# Nanobody variants against a bacterial phosphoesterase

## The starting interface

The starting design was a 125-residue nanobody (VHH) directed at a bacterial phosphoesterase, possibly a single domain of that protein. No binding was measured: every structure was computed, and every outcome was inferred from those models. Residues are numbered sequentially along each chain, not by an antibody scheme.

Target sequence: MVTIQKKNKYRVGILSDTHGLLRNCIYKAFAKVDLIIHAGDVGGTAVLRELEKLAPVVAVKGNTDGNWAADAIPAFEMVSVGEIMIYVLHDLMQLDLDAGSAGVDVVVSGHTHQPCIEEKNGVLFLNPGSVGPRRFDYPISAALLEINDGRLSPKILTF

Starting nanobody: QVQLVESGGGSVQAGGSLRLSCAASGNIPSDFIYGWFRQGPGKEREGVASILPANDITYYTDSVKGRFTISQDNAKNTIYLQMNSLKPEDTAMYFCAGFTGGWSNARLPEFYDYWGRGTQVTVSS

Modelled complex:
Amino acid sequence: MVTIQKKNKYRVGILSDTHGLLRNCIYKAFAKVDLIIHAGDVGGTAVLRELEKLAPVVAVKGNTDGNWAADAIPAFEMVSVGEIMIYVLHDLMQLDLDAGSAGVDVVVSGHTHQPCIEEKNGVLFLNPGSVGPRRFDYPISAALLEINDGRLSPKILTF
Amino acid sequence: QVQLVESGGGSVQAGGSLRLSCAASGNIPSDFIYGWFRQGPGKEREGVASILPANDITYYTDSVKGRFTISQDNAKNTIYLQMNSLKPEDTAMYFCAGFTGGWSNARLPEFYDYWGRGTQVTVSS
């Protein structure tokens, strides 16, 4: 479990499915975030190292993150940002808990490469899409999640 | 150079509490990451908790979540591990460690460059 607290306002940069490519647009988009969440399919340590120049990184393992990621990053992670509880996993279909009953406020996932913001039963489901190599007509995207005194303001960024 | 010195280890009954301290000295980088690691008998060294004081971000392994609290006193360059509801399974040599190089590596001992000598914690049933 990862925890960041002692502020009332946070900006969380959220990206996924980089597959070894970190696009230059991310450096500007995440210039002022307090934390970066990577929802998996990172594609190697170089991506994490570049993101760490911007803010502390919390990453989970995706289905394509072979042995390099085995012990370095977990399959899922619980992140507390102030009073907000964020559950991070790569493939939402593998969610094995009732997020609302577990006290989770936000579920962050990737895998599909398609950005999505959806609220269900008081839980925010957020997929930033992919900023990795372009696949078909999928958008190149990431997300920002602003947390202001426990109030959530999610936004998809398209590039 | 950074030197790390642990203290506060000892023997306690199950359900008890201990507070470990890690005093840091030398030229401490502003982005220094501290970790508490432990090694039980016949086991590999494992991460327990980590802190990046500059960003006030912490990590806990699942087996200690809700029982252990890592905290800092920047004025004293000291990191604490408050260990509550101790179990026999928590019996180990506890090490303070530190490095720079990014939060994503904070749970893995191989990324830590500086190590204390360790302090023994023994929890009897």
């Amino acid at each position: 479990m990862v925890t960041i607290q002692k502020k009332n306002k946070y900006r969380v940069g959220i990206l996924s499915d980089t597959h070894g490519l970190l696009r230059n647009c991310i450096y500007k988009a995440f210039a002022k975030v307090d934390l970066i969440i990577h929802a998996g399919d990172v594609g190697g340590t170089a991506v994490l190292r570049e993101l760490e120049k911007l803010a502390p990184v919390v990453a989970v393992k995706g289905n394509t993150d072979g042995n390099w990621a085995a012990d370095a990053i977990p399959a899922f992670e619980m992140v507390s940002v102030g009073e907000i509880m964020i559950y991070v996993l790569h493939d939402l279909m593998q969610l094995d808990l009732d997020a609302g009953s577990a006290g989770v406020d936000v579920v962050v996932s990737g895998h599909t490469h398609q950005p999505c913001i959806e609220e269900k039963n008081g839980v925010l489901f957020l997929n930033p899409g992919s900023v990795g190599p372009r696949r078909f007509d999928y958008p190149i995207s990431a997300a920002l999640l602003e947390i202001n005194d426990g109030r959530l303001s999610p936004k998809i960024l398209t590039f | 150079q950074v030197q790390l010195v642990e203290s506060g280890g000892g023997s306690v009954q199950a359900g008890g509490s201990l507070r470990l301290s890690c005093a840091a000295s030398g030229n401490i980088p502003s982005d220094f990451i501290y970790g508490w690691f432990r090694q039980g008998p016949g086991k590999e060294r494992e991460g327990v908790a980590s802190i990046l004081p500059a960003n006030d971000i912490t990590y806990y392994t699942d087996s200690v979540k809700g029982r252990f609290t890592i905290s800092q006193d920047n004025a004293k360059n000291t990191i604490y591990l408050q260990m509550n509801s101790l179990k026999p399974e928590d019996t180990a040599m506890y090490f303070c460690a530190g490095f720079t190089g990014g939060w994503s590596n904070a749970r893995l001992p191989e990324f830590y460059d500086y190590w204390g000598r360790g302090t023994q914690v023994t929890v009897s049933s």

CDR2 and the adjoining framework lay along the target's N-terminus. Binder T58 and Y60 formed backbone hydrogen bonds with target T3 and M1, and binder D56 made a salt bridge to target K6. Target P56 was covered by binder N55, I57 and W103. The rest of CDR3 reached target E52 on a helix, the D71–P74 loop and E77.

## CDR3 and its CDR2 neighbors

The Y59→D/S104→I variant altered binder Y59, which rested on target V2, and S104, which hydrogen-bonded to target E52. It was predicted to lose much of the starting design's affinity. No reliable bound pose emerged, and the loss could not be assigned to either mutation.

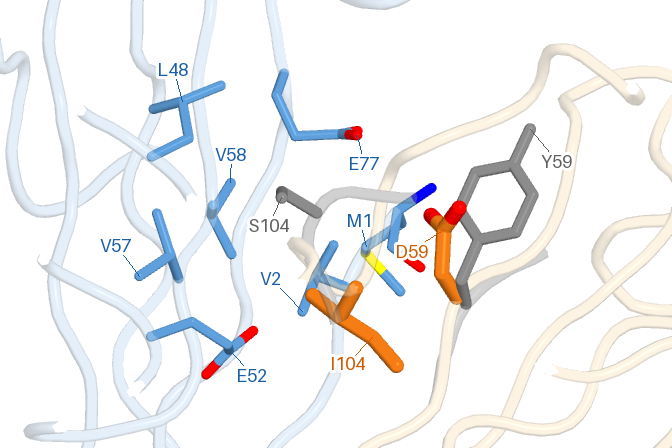
Y59→D/S104→I near target V2 and E52, with old side chains in gray, new ones in orange and target residues in blue. In every panel, a dashed line is a polar contact in that particular model; the description keeps to bonds found in a majority of the models.

L108→D replaced a binder leucine lying against target D71 and A72. In the model it underperformed the starting design. The aspartate only grazed A72, and probably both gave up packing and brought a like charge near D71.

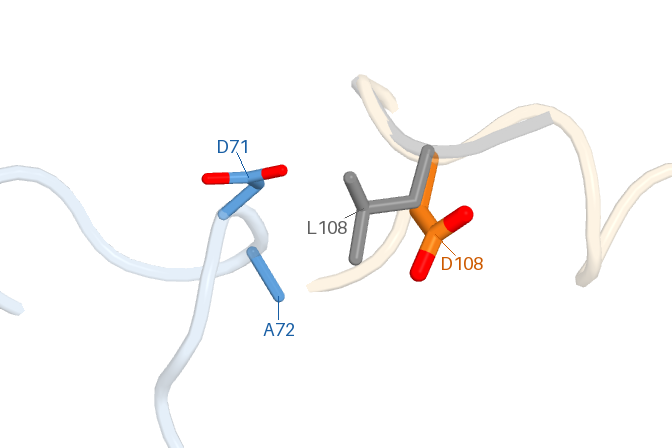
L108→D beside target D71 and A72.

S104→Y changed the serine at target E52 on its own. Predicted binding improved, and this variant became the current lead. The tyrosine kept the backbone hydrogen bond to E52 and lay against target L48 and E52, while binder L52 gained contact with target P56. Covering more of the helix apparently outweighed losing the serine's side-chain hydrogen bond.

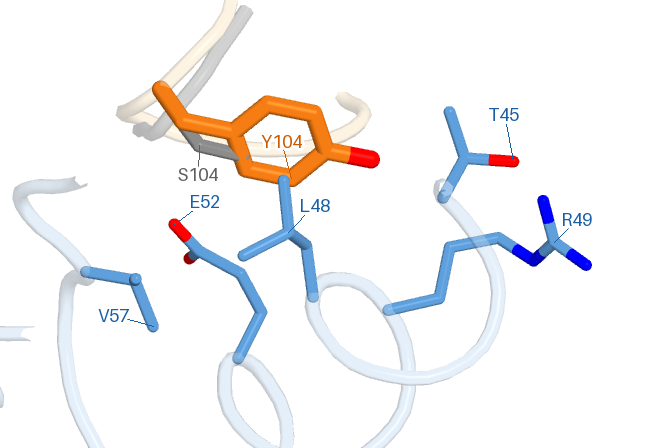
S104→Y with target T45, L48, R49 and E52.

W103→Y replaced the binder tryptophan that sat on target P56 and hydrogen-bonded through its backbone to target E52. The result was probably a far worse binder, with no dependable pose in the model. Proline stacks well against aromatic rings, but tyrosine's smaller ring may have been unable to fill this site.

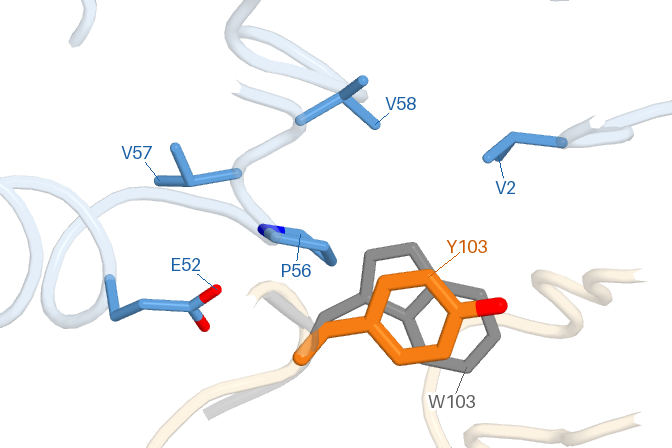
W103→Y among target V2, E52, P56 and V58.

The I57→R/W103→D variant put charges in place of that tryptophan and of binder I57, which touched target V2 and P56. It was expected to have far less affinity than the current lead, and could not be placed on the target with confidence. Charges plausibly suited this nonpolar patch poorly, although the two effects were not separated.

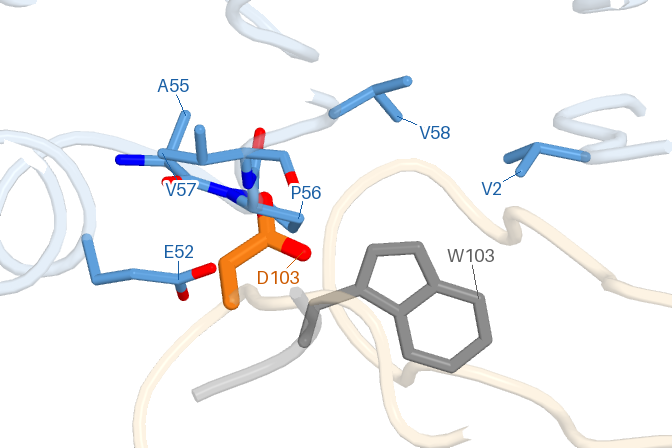
W103→D, laid onto the earlier design's pose, with target V2, E52 and P56.

## CDR3 at the D71–E77 stretch

G102→A/R107→Q changed binder G102, which brushed target E52, and R107, which lay on target P74 and formed a salt bridge with target E77. The modelled variant bound less well than the current lead. The alanine packed against E52, but the glutamine only skimmed target D71 and A72, and binder L52 left target P56. The missing salt bridge was a plausible cause, though the alanine may have contributed.

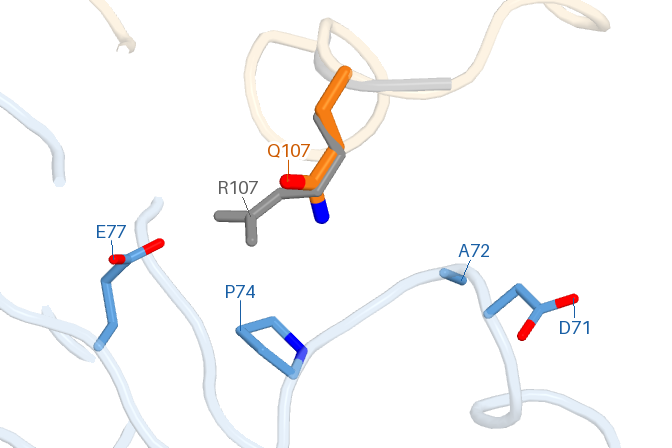
R107→Q with target D71, A72, P74 and E77.

R107→I removed the same arginine as a single mutation, and computed binding was weakened. The isoleucine made no lasting contact. Binder W103 traded its backbone hydrogen bond to target E52 for one to target V57, and binder N105 reached target V58 and A59. These new contacts apparently did not make up for the arginine.

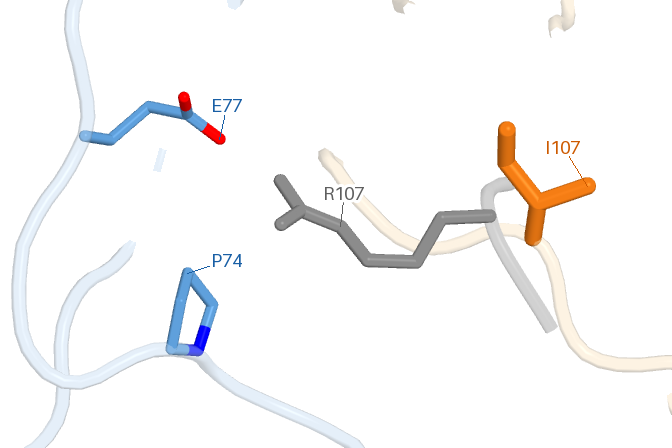
R107→I near target P74 and E77.

L108→E put a longer acid in place of the leucine on target D71 and A72. The prediction marked it as a much worse binder. The glutamate still packed against both residues, so lost contact did not explain the drop. As with aspartate, repulsion from D71 was a likely factor.

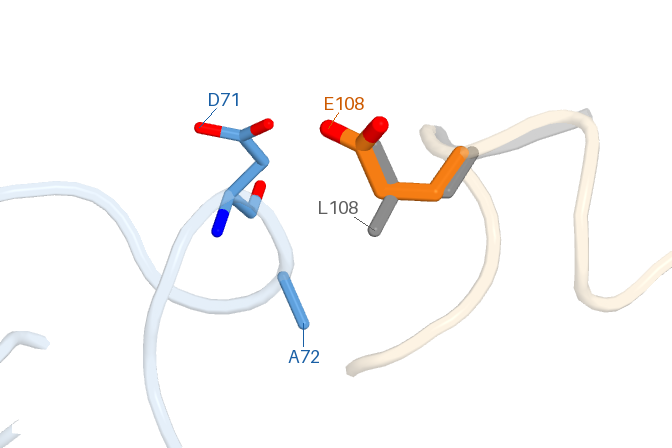
L108→E beside target D71 and A72.

## CDR2 around target P56 and K6

The L52→E variant replaced the binder leucine that touched target P56 in the current lead. It was predicted to lose affinity heavily, and no convincing pose was found. A carboxylate was probably costly to bury beside the proline ring.

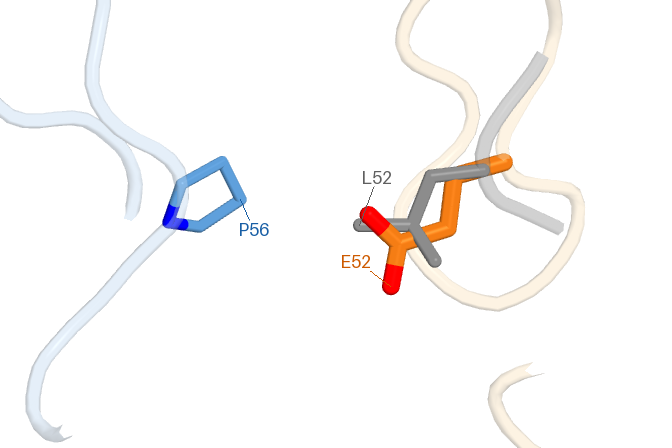
L52→E next to target P56.

L52→I swapped the same leucine for its isomer, which underperformed the current lead in predicted binding. The isoleucine still met target P56, so the contacts offered no explanation. Its branching close to the backbone may have fitted less well.

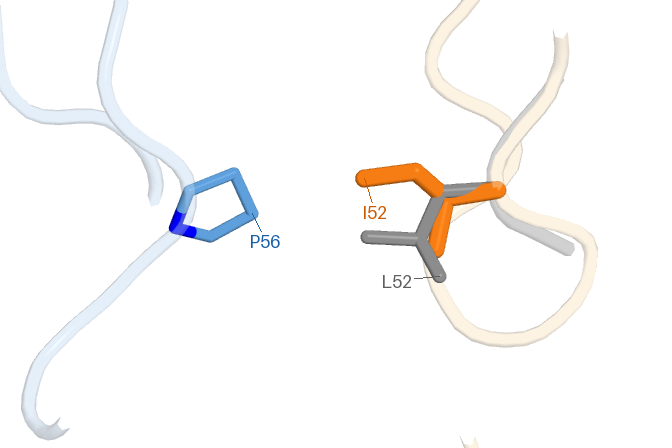
L52→I next to target P56.

D56→G removed the binder side chain that packed against target K6 and paired with its charge. Modelled binding was weakened. The glycine made only glancing contact with target T3 and I4, and binder L52 came away from target P56. Losing the salt bridge, perhaps along with some loop rigidity, was the likely reason.

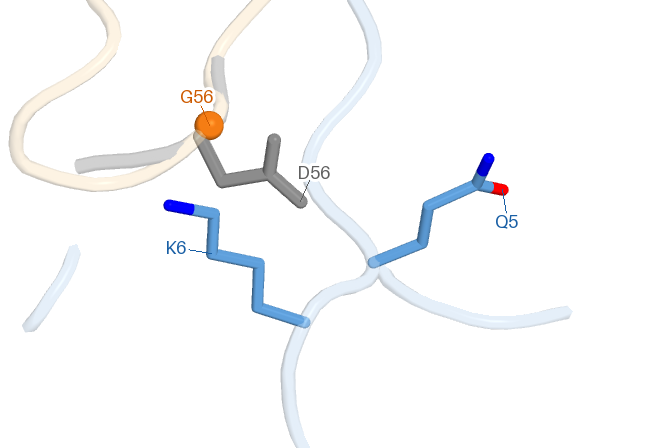
D56→G near target Q5 and K6.

L52→M gave the leucine's place on target P56 to a flexible, nonpolar side chain. This was probably a neutral change in the predictions, and the current lead was kept. The methionine hardly reached P56, suggesting that close contact from this position was not essential.

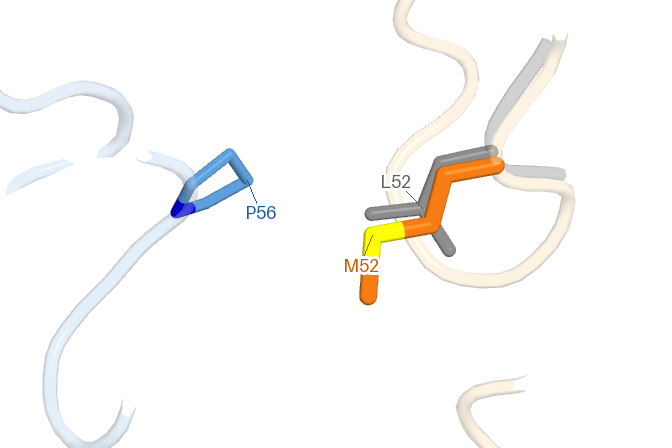
L52→M next to target P56.

## The N-terminal strand and flanking contacts

The Y59→F/R107→T variant altered binder Y59, by then only lightly touching target M1, V2 and E77, and R107, the partner of target P74 and E77. A large loss of affinity was predicted, with no trustworthy pose. Removing the arginine fitted the earlier losses at 107, but the missing tyrosine hydroxyl could also have mattered.

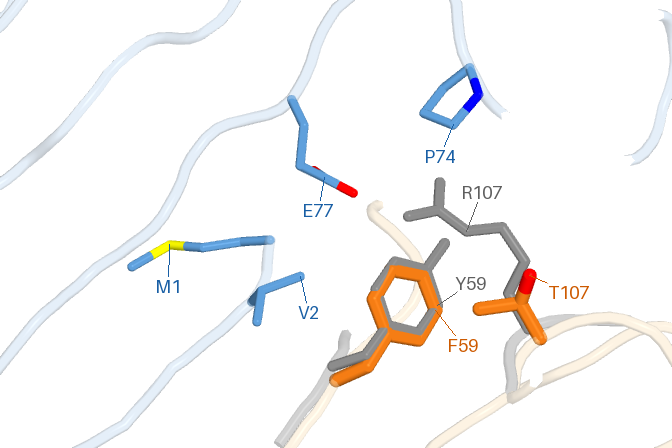
Y59→F/R107→T with target M1, V2, P74 and E77.

N55→E replaced a binder asparagine resting on target P56. In the model it fell far short of the current lead and had no well-defined pose. The added negative charge may have been unwelcome beside the proline and the nearby target D34.

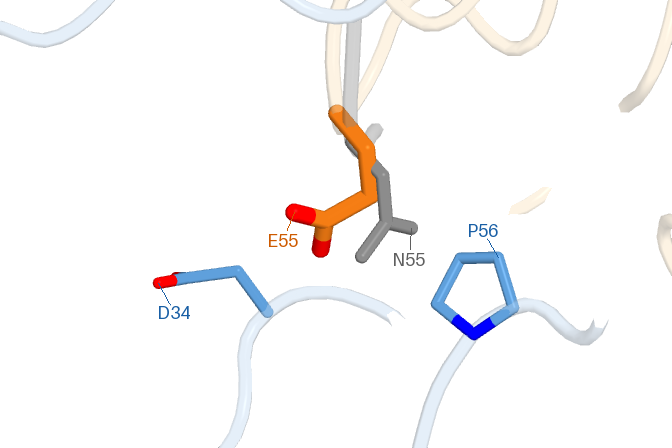
N55→E with target D34 and P56.

T58→N changed a binder threonine that hydrogen-bonded to the backbone of target T3 through both its main chain and its side chain. Predicted binding improved, and the variant became the current lead. The asparagine kept the main-chain pairing and hydrogen-bonded to the T3 side chain instead. Its longer reach may have allowed better geometry.

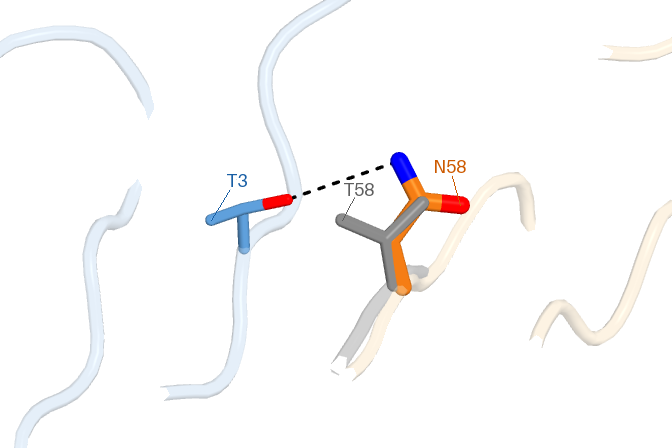
T58→N beside target T3.

N55→H/L108→Y put rings in place of binder N55, on target P56, and L108, on target D71 and A72. The computed result was probably a better binder, and it took over as the current lead. Both new residues kept the same partners, while binder R107 lost contact with target P74. The rings may have offered broader packing without negative charge, but neither was tested alone.

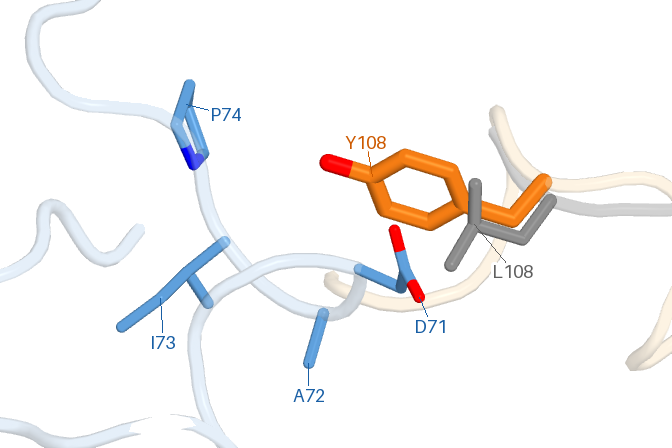
L108→Y along target D71, A72, I73 and P74.

The R107→K variant exchanged the arginine bridging to target E77 for another positive residue. It was expected to lose affinity. The lysine kept the salt bridge and binder W103 gained contact with target V2, so the contacts did not account for the loss. Arginine's broad guanidinium group may have engaged the carboxylate better.

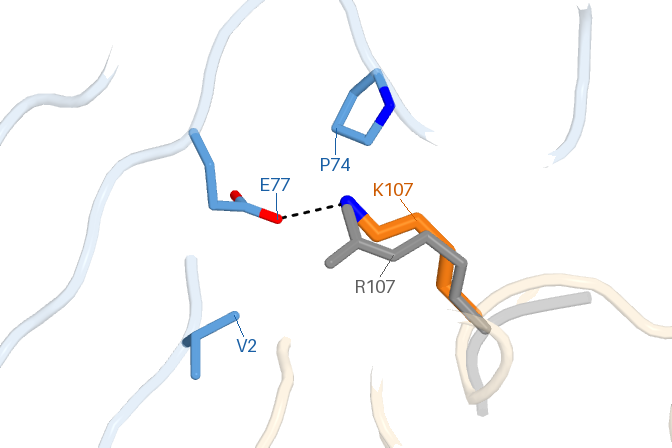
R107→K with target V2, P74 and E77.

## The resulting design

The best design carried N55→H/T58→N/S104→Y/L108→Y. It was predicted to bind far better than the start, with a confidently modelled interface.

Its sequence: QVQLVESGGGSVQAGGSLRLSCAASGNIPSDFIYGWFRQGPGKEREGVASILPAHDINYYTDSVKGRFTISQDNAKNTIYLQMNSLKPEDTAMYFCAGFTGGWYNARYPEFYDYWGRGTQVTVSS

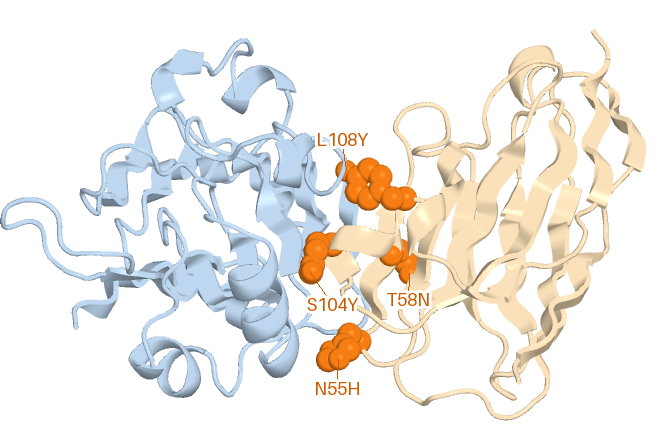
The whole complex, with the target in pale blue, the binder in pale orange and side chains differing from the start as orange spheres.

## What the target wants from a binder

The predictions favored nonpolar cover for target P56 and V2, supplied by binder W103 and I57. Even tyrosine was a poor substitute at 103. Binder position 52 accepted leucine or methionine better than isoleucine.

Along the target's N-terminus, they favored backbone pairing from binder positions 58 and 60, with asparagine preferred to threonine at 58. On the helix, tyrosine at 104 did better than serine, covering target L48 and E52. Histidine at 55 and tyrosine at 108 were favored as a pair.

Charge was favored where it had a partner: binder D56 with target K6, and binder R107 with target E77, where even lysine fell short. The changes to avoid were losing those two residues, shrinking W103, and placing acids at binder positions 52 or 55, beside target P56, or at 108, beside target D71.